# Reshaping a minibinder against a bacterial inorganic diphosphatase

The target is an inorganic diphosphatase from Bacteria candidate phyla.

Target sequence: MKIYLSHSTNYDYEKDLYGPLKTSSMGREHQILFPHDTENSSANSKDPILHGDLVIAEVSYPSTGQGIELGWANDGDMPILCIYKKNAKISSALRFITNELIEYENEEDMLNKLTTWLSAKN

Starting binder sequence: DAELERAFATEEGLYRYLEDFYEAADSGAISPEEARERARRIFDYLEEHPLGERSSIFVLLFLAMFLAELEAEEEQ

Backbone model:
Amino acid sequence: MKIYLSHSTNYDYEKDLYGPLKTSSMGREHQILFPHDTENSSANSKDPILHGDLVIAEVSYPSTGQGIELGWANDGDMPILCIYKKNAKISSALRFITNELIEYENEEDMLNKLTTWLSAKN
Amino acid sequence: DAELERAFATEEGLYRYLEDFYEAADSGAISPEEARERARRIFDYLEEHPLGERSSIFVLLFLAMFLAELEAEEEQ
Repeated sequence: MKIYLSHSTNYDYEKDLYGPLKTSSMGREHQILFPHDTENSSANSKDPILHGDLVIAEVSYPSTGQGIELGWANDGDMPILCIYKKNAKISSALRFITNELIEYENEEDMLNKLTTWLSAKN
Repeated sequence: DAELERAFATEEGLYRYLEDFYEAADSGAISPEEARERARRIFDYLEEHPLGERSSIFVLLFLAMFLAELEAEEEQ
């Protein structure tokens, strides 16, 4: 699958999101676009979002830029999966754009739940 | 509200308005208080002048994320 990774920049996403995904089976089995990697940092995100297969959104940390990206994804009828940390306060507005929300407790739990969810999709 | 009416008349205008609003707040060109006032003005406009479903959801999601981010920044 071609996957766009939507997330806030207000936390250490390179350590807590990019690293785990790149070294996981997901990173080997899917084409994940990491928007803030150096080669992608100046790219317009709308086209990759609309021309991929899935948007995975880490929604634990408030982000206006993510809101715009998810709005574009919803306007284009793109599948959206939201993931969030246990105890994160996430926006109730997310329910208007997806029914697929997954809570995770730690890095290992995040990877396990993502891998399980992706395996169930055909 | 003639400004919002013009901006939200098309998807392109809606995206541009919201992106400009975010840039103004992020750069400090408008204060947090001014940003909250504009967010309320947009929300009030939407209640009285419903847009298409997708456009309304876009604006509401934008506002929810924008206000949450603003609140998080003030708590630091």

Every structure and every shift in binding described here is a computed prediction, with no measurement to confirm it.

## R54->K/E69->N

Swapping binder residues R54->K/E69->N makes a variant that ranks far lower than the starting design, our reference. Both sit on helix 4. R54 forms a salt bridge with target D77 and hydrogen bonds to the backbone of target N74 and D75. E69 lies against target P62 and S63 and hydrogen bonds to the side chain and backbone of target T64. The variant cannot be placed reliably. Lysine keeps the positive charge, so the shorter, neutral asparagine is the likelier culprit, though the pair leaves this open.

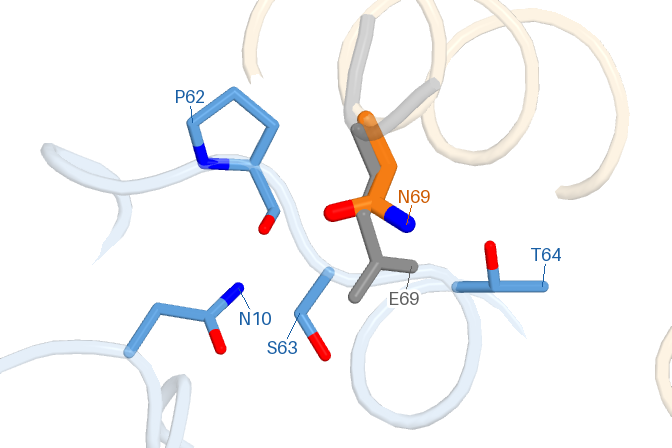
Binder swap E69->N near target N10, P62, S63 and T64, with the old side chain gray, the new one orange and target residues blue. These views use one predicted model apiece and draw its polar contacts as dashes; the text follows the consensus of the predictions, so the two can differ.

## Y15->I/A64->R

With Y15->I/A64->R, the binder is far less likely to bind, by the model, and its position becomes uncertain. Y15, on helix 2, rests against target W72 and hydrogen bonds to target D75, a bond isoleucine cannot make. Binder A64, on helix 4, only grazes target S91 and A93, where arginine may be too bulky.

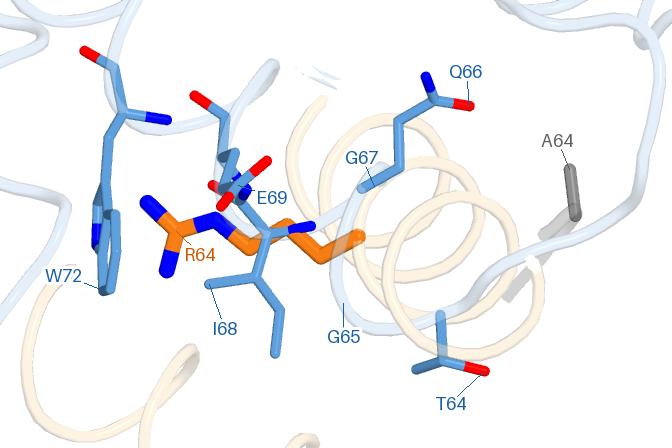
Binder swap A64->R, laid onto the reference pose, with target T64 through E69 and W72.

## F62->K/E69->S

The pair F62->K/E69->S also ranks far lower and yields no dependable complex. Binder F62, on helix 4, covers target T64 and I68, so lysine would put a charge into a largely nonpolar contact. Serine at binder position 69 is probably too short to reproduce the glutamate's hydrogen bonds.

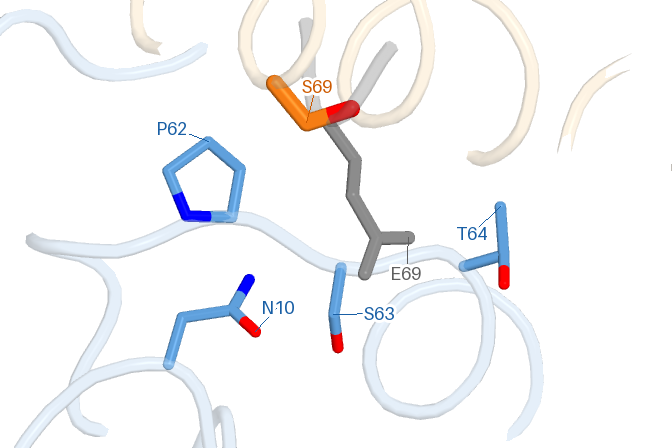
Binder swap E69->S beside target N10, P62, S63 and T64.

## R54->P/A68->L

The variant R54->P/A68->L ranks higher and becomes the reference. On helix 4, A68 touches only target P62, whereas leucine also reaches target loop residues K89, I90 and S91. Proline gives up the arginine's polar bonds and merely brushes target D75.

Other contacts rearrange. Binder E11 trades an unfavorable approach to target D75 for a salt bridge with target K46. Binder Y15 stops packing on target W72 and hydrogen bonds to it in place of target D75, which now bonds to the backbone of binder S55. The gain could come from the leucine, this rearrangement or both.

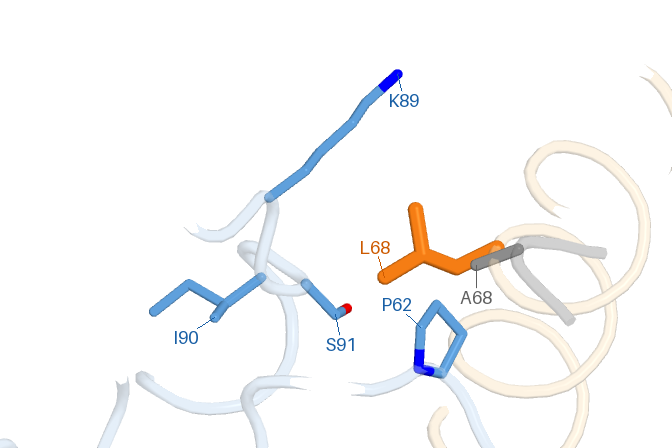
Binder swap A68->L with target P62, K89, I90 and S91.

## E11->R/Y15->R

Two arginines on helix 2, E11->R/Y15->R, leave the design far less likely to bind, by the model. They replace the salt bridge to target K46 and the tyrosine's hydrogen bond to target W72. No trustworthy pose emerges, but repulsion between two positive side chains and target K46 is a plausible cause.

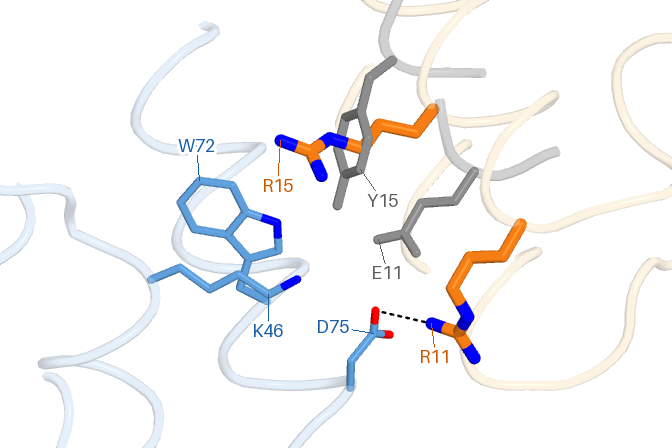
Binder swaps Y15->R/E11->R near target K46, W72 and D75.

## L60->A/L68->A

Trimming helix 4 with L60->A/L68->A leaves the rank about level, and the reference is kept. Binder position 60 loses its contact with target F96, and position 68 retains only target P62, which binder A72 now touches too. Neither leucine seems essential here, which cautions against crediting L68 alone for the earlier gain.

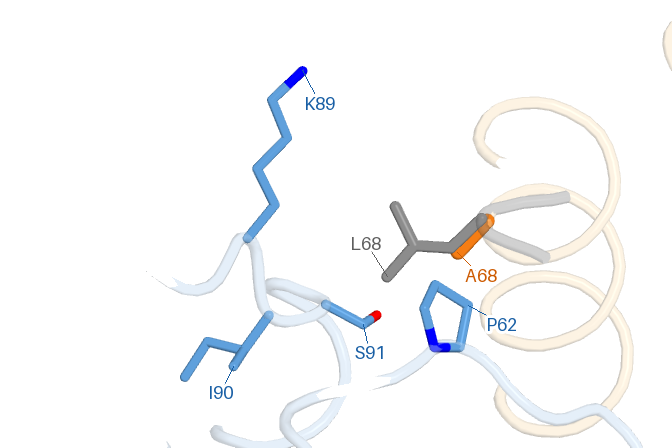
Binder swap L68->A with target P62, K89, I90 and S91.

## E11->R/E19->M

The helix 2 swaps E11->R/E19->M rank far lower. R11 bridges to target D75 in place of the glutamate's link to target K46, and M19 reaches target I68 where E19 had no lasting contact. Meanwhile binder Y15 switches from target W72 back to D75, and binder S55 loses its hydrogen bonds to that aspartate. The new contacts look reasonable, and the exchange does not readily explain so large a drop.

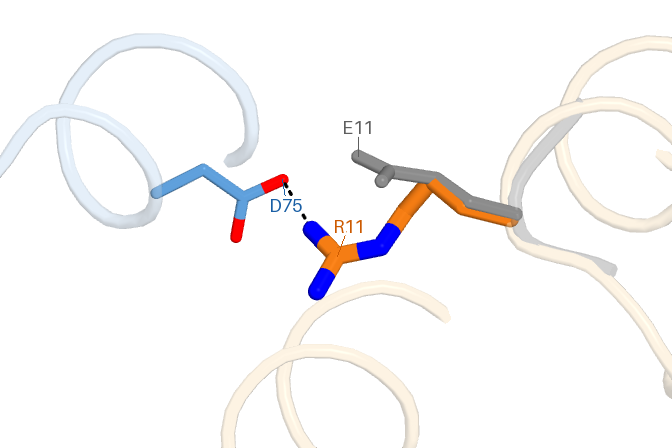
Binder swap E11->R beside target D75, with the old binder laid onto the new pose.

## L60->A/F66->L

By the model, L60->A/F66->L is far less likely to bind. Binder position 60 again lets go of target F96, while L66, also on helix 4, touches target T64 as phenylalanine did. Binder Y22 gains target G65 and I68, but binder E11 loses its salt bridge, and the hydrogen bonding of binder Y15 and S55 shifts. Since L60->A was tolerated earlier, the cost may lie in L66 within this setting, or in the combination.

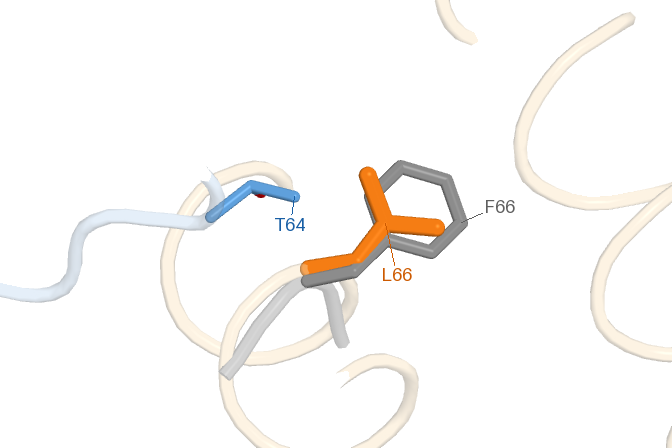
Binder swap F66->L against target T64.

## L61->W/E69->V

A far lower rank follows L61->W/E69->V, along with an unresolved binding position. Binder L61 fits against G67, L70 and I97 on the target's helices. Glycine lets a neighboring helix approach closely, which may leave no room for tryptophan. Valine, meanwhile, has no polar group to continue the bonds from binder E69 to target T64.

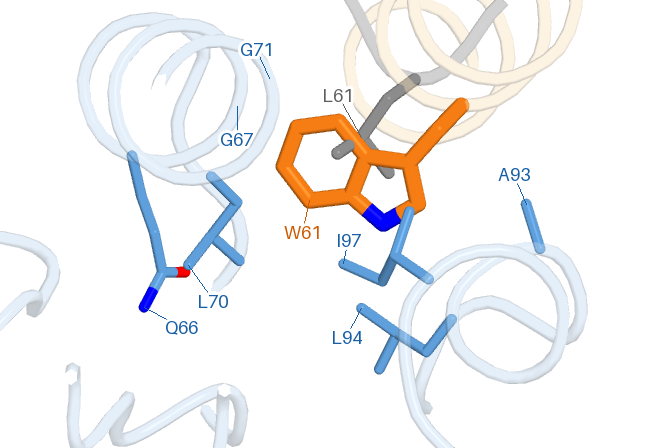
Binder swap L61->W among target Q66, G67, L70, G71, A93, L94 and I97.

## E11->R/Y15->E/P54->K/F66->L

The combination E11->R/Y15->E/P54->K/F66->L ranks higher and takes over as the reference, with L68 retained. R11 forms a salt bridge with target D75. E15 inherits the bridge to target K46 and keeps a hydrogen bond to target W72, although it sits near the like charge of target D75. K54 lies against target N74, bonds to its backbone and restores the bridge to target D77.

L66 still touches target T64. Binder Y22 gains target G65 and I68, binder I57 regains target F96, and binder S55 releases target D75.

Both E11->R and F66->L appeared in variants that ranked far lower, so context evidently matters. One reading is that R11 and E15 work together, giving target D75 and K46 each an opposite charge, but no single swap can claim the gain.

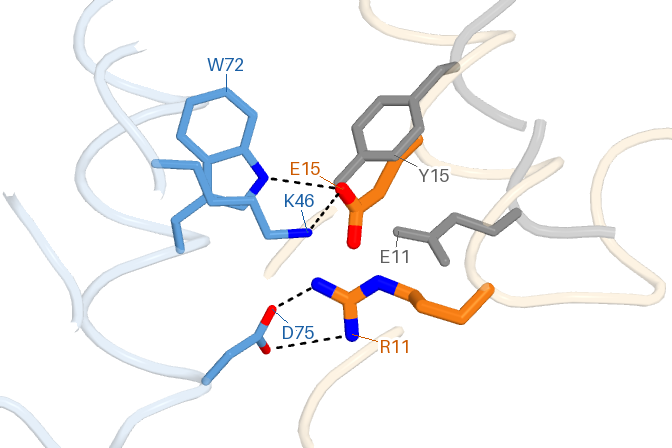
Binder swaps Y15->E/E11->R with target K46, W72 and D75.

## E19->Q/Y22->K

The rank is essentially unchanged by E19->Q/Y22->K, so the reference stands. Binder position 19 only skims target I68 and W72 with either side chain. K22 loses the tyrosine's contact with target I68 but keeps target T64 and G65. Its long carbon chain may substitute for much of the ring on this part of helix 2.

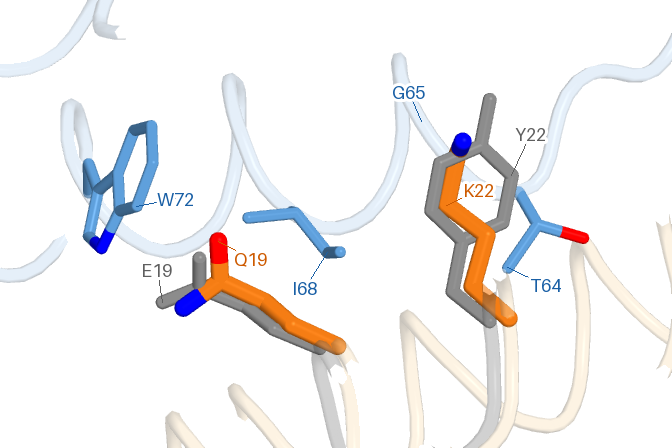
Binder swaps Y22->K/E19->Q near target T64, G65, I68 and W72.

## E15->L/Y22->I/F58->Y/L66->F

The variant E15->L/Y22->I/F58->Y/L66->F is far less likely to bind, by the model, and has no well-defined pose. Leucine cannot make the polar bonds of binder E15, and isoleucine has less reach than Y22. Binder F58 nestles against target I68, G71 and W72, where an added hydroxyl might be crowded or left unpaired. F66 restores a starting residue. The blame cannot be divided among the four.

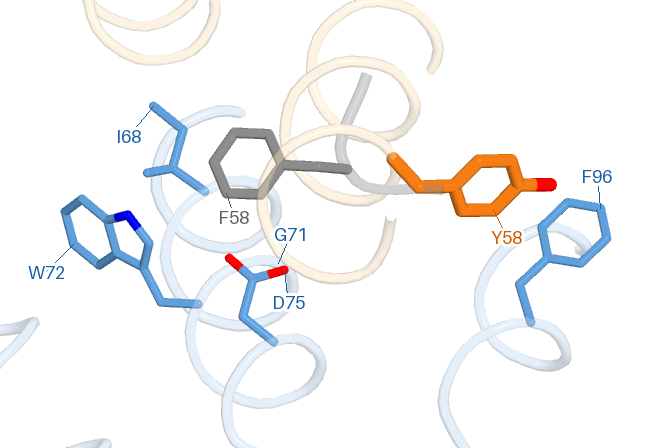
Binder swap F58->Y, laid onto the reference pose, with target I68, G71, W72, D75 and F96.

## I57->W/L61->K

Changing helix 4 with I57->W/L61->K sends the rank far lower, and the binder no longer docks convincingly. In the reference, I57 meets target F96, and L61 occupies a nonpolar patch of target G67, L70, A93 and I97. Burying a lysine there is probably costly, and tryptophan may crowd the neighboring contact.

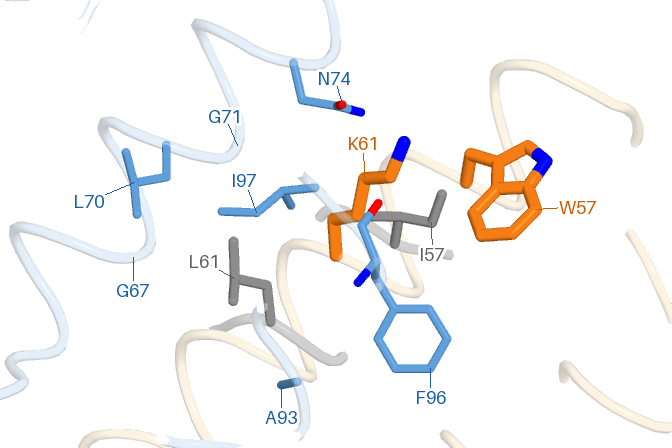
Binder swaps L61->K/I57->W among target G67, L70, G71, N74, A93, F96 and I97.

## Y22->Q/K54->T/A64->R/E75->Y

Together, Y22->Q/K54->T/A64->R/E75->Y rank far lower. Q22 keeps target T64 and I68 but loses G65. T54 touches target D75 and forfeits the lysine's bonds to target N74 and D77. Binder R64 presses on target A93, while binder Y75 loses the glutamate's faint contact with target K89. The missing polar bonds may matter, although an earlier reference managed without them. A64->R has now accompanied two large drops, making it another suspect.

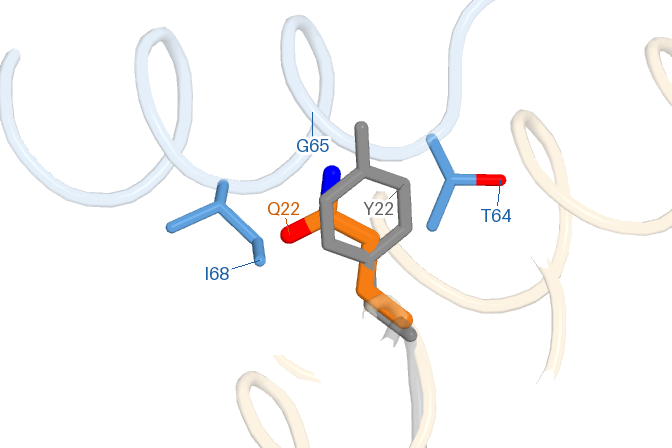
Binder swap Y22->Q with target T64, G65 and I68.

## I57->S/L66->Y

With I57->S/L66->Y, the design ranks lower. Serine only grazes target N74 and F96, while Y66 maintains contact with target T64. Binder K54, L60 and L61 pick up target D75, F96 and L94, respectively, but binder E15 loses its salt bridge and binder Y22 loses target G65 and I68. Poorer coverage of the target's F96 ring by a small polar side chain may contribute.

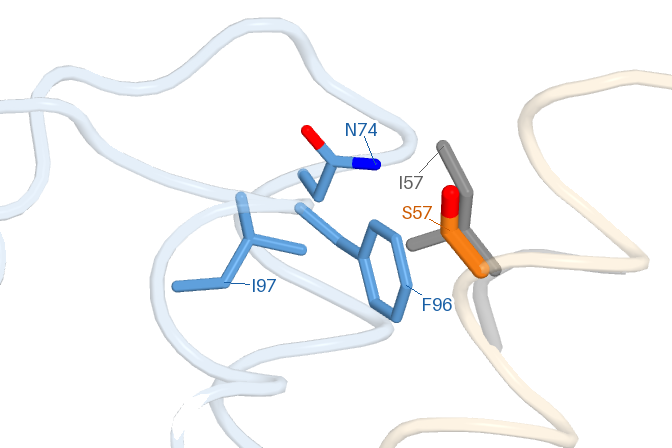
Binder swap I57->S near target N74, F96 and I97.

## R11->S/E15->Q/E33->A/L66->F

The swaps R11->S/E15->Q/E33->A/L66->F make the design less likely to bind, by the model. S11 hardly reaches target D75. Q15 hydrogen bonds to target K46, W72 and D75, but both helix 2 salt bridges are gone. Binder position 33, on helix 3, stays clear of the target, and F66 still touches target T64. Binder Y22, K54 and L68 each lose a contact, while binder E69 gains target S63. Neutral hydrogen bonds may not fully replace the paired charges.

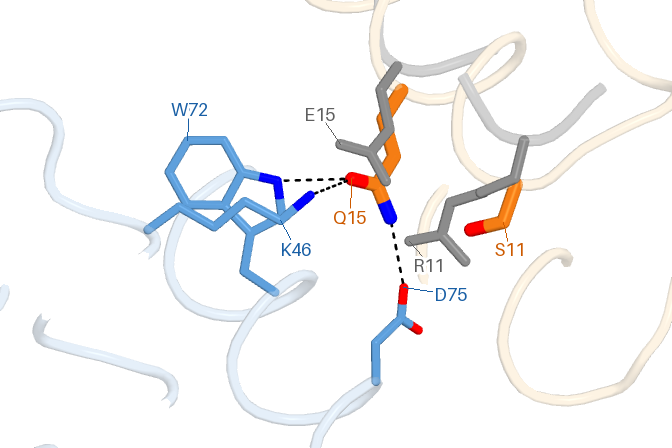
Binder swaps E15->Q/R11->S with target K46, W72 and D75.

## The resulting design

The best design overall carries E11->R/Y15->E/R54->K/F66->L/A68->L relative to the start. It ranks far higher than the starting binder, and its interface is predicted with confidence.

Final binder sequence: DAELERAFATREGLERYLEDFYEAADSGAISPEEARERARRIFDYLEEHPLGEKSSIFVLLFLAMLLLELEAEEEQ

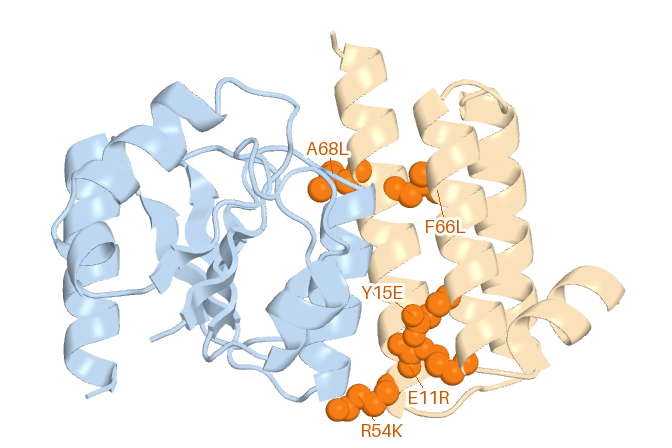
The whole final complex, with the target pale blue, the binder pale orange and side chains that differ from the start as orange spheres.

## What this target wants from a binder

The predictions favor a nonpolar face on binder helix 4: I57 against target F96, F58 against target I68, G71 and W72, L61 against target G67, L70, A93 and I97, and F62 against target T64 and I68. Binder M65 and L66 extend this face toward binder E69, whose carboxylate bonds to target T64.

Around that core, they favor complementary charges: binder R11 for target D75, binder E15 for target K46 and W72, and binder K54 for target D77. Binder positions 19, 22, 60 and 68 appear more forgiving, though only in certain combinations.

The predictions discourage lysine in the core, tryptophan at binder position 57 or 61, arginine at binder position 64, aliphatic or positive side chains at binder position 15, and replacing binder E69. Because every swap was tested alongside others, these preferences are best supported as combinations.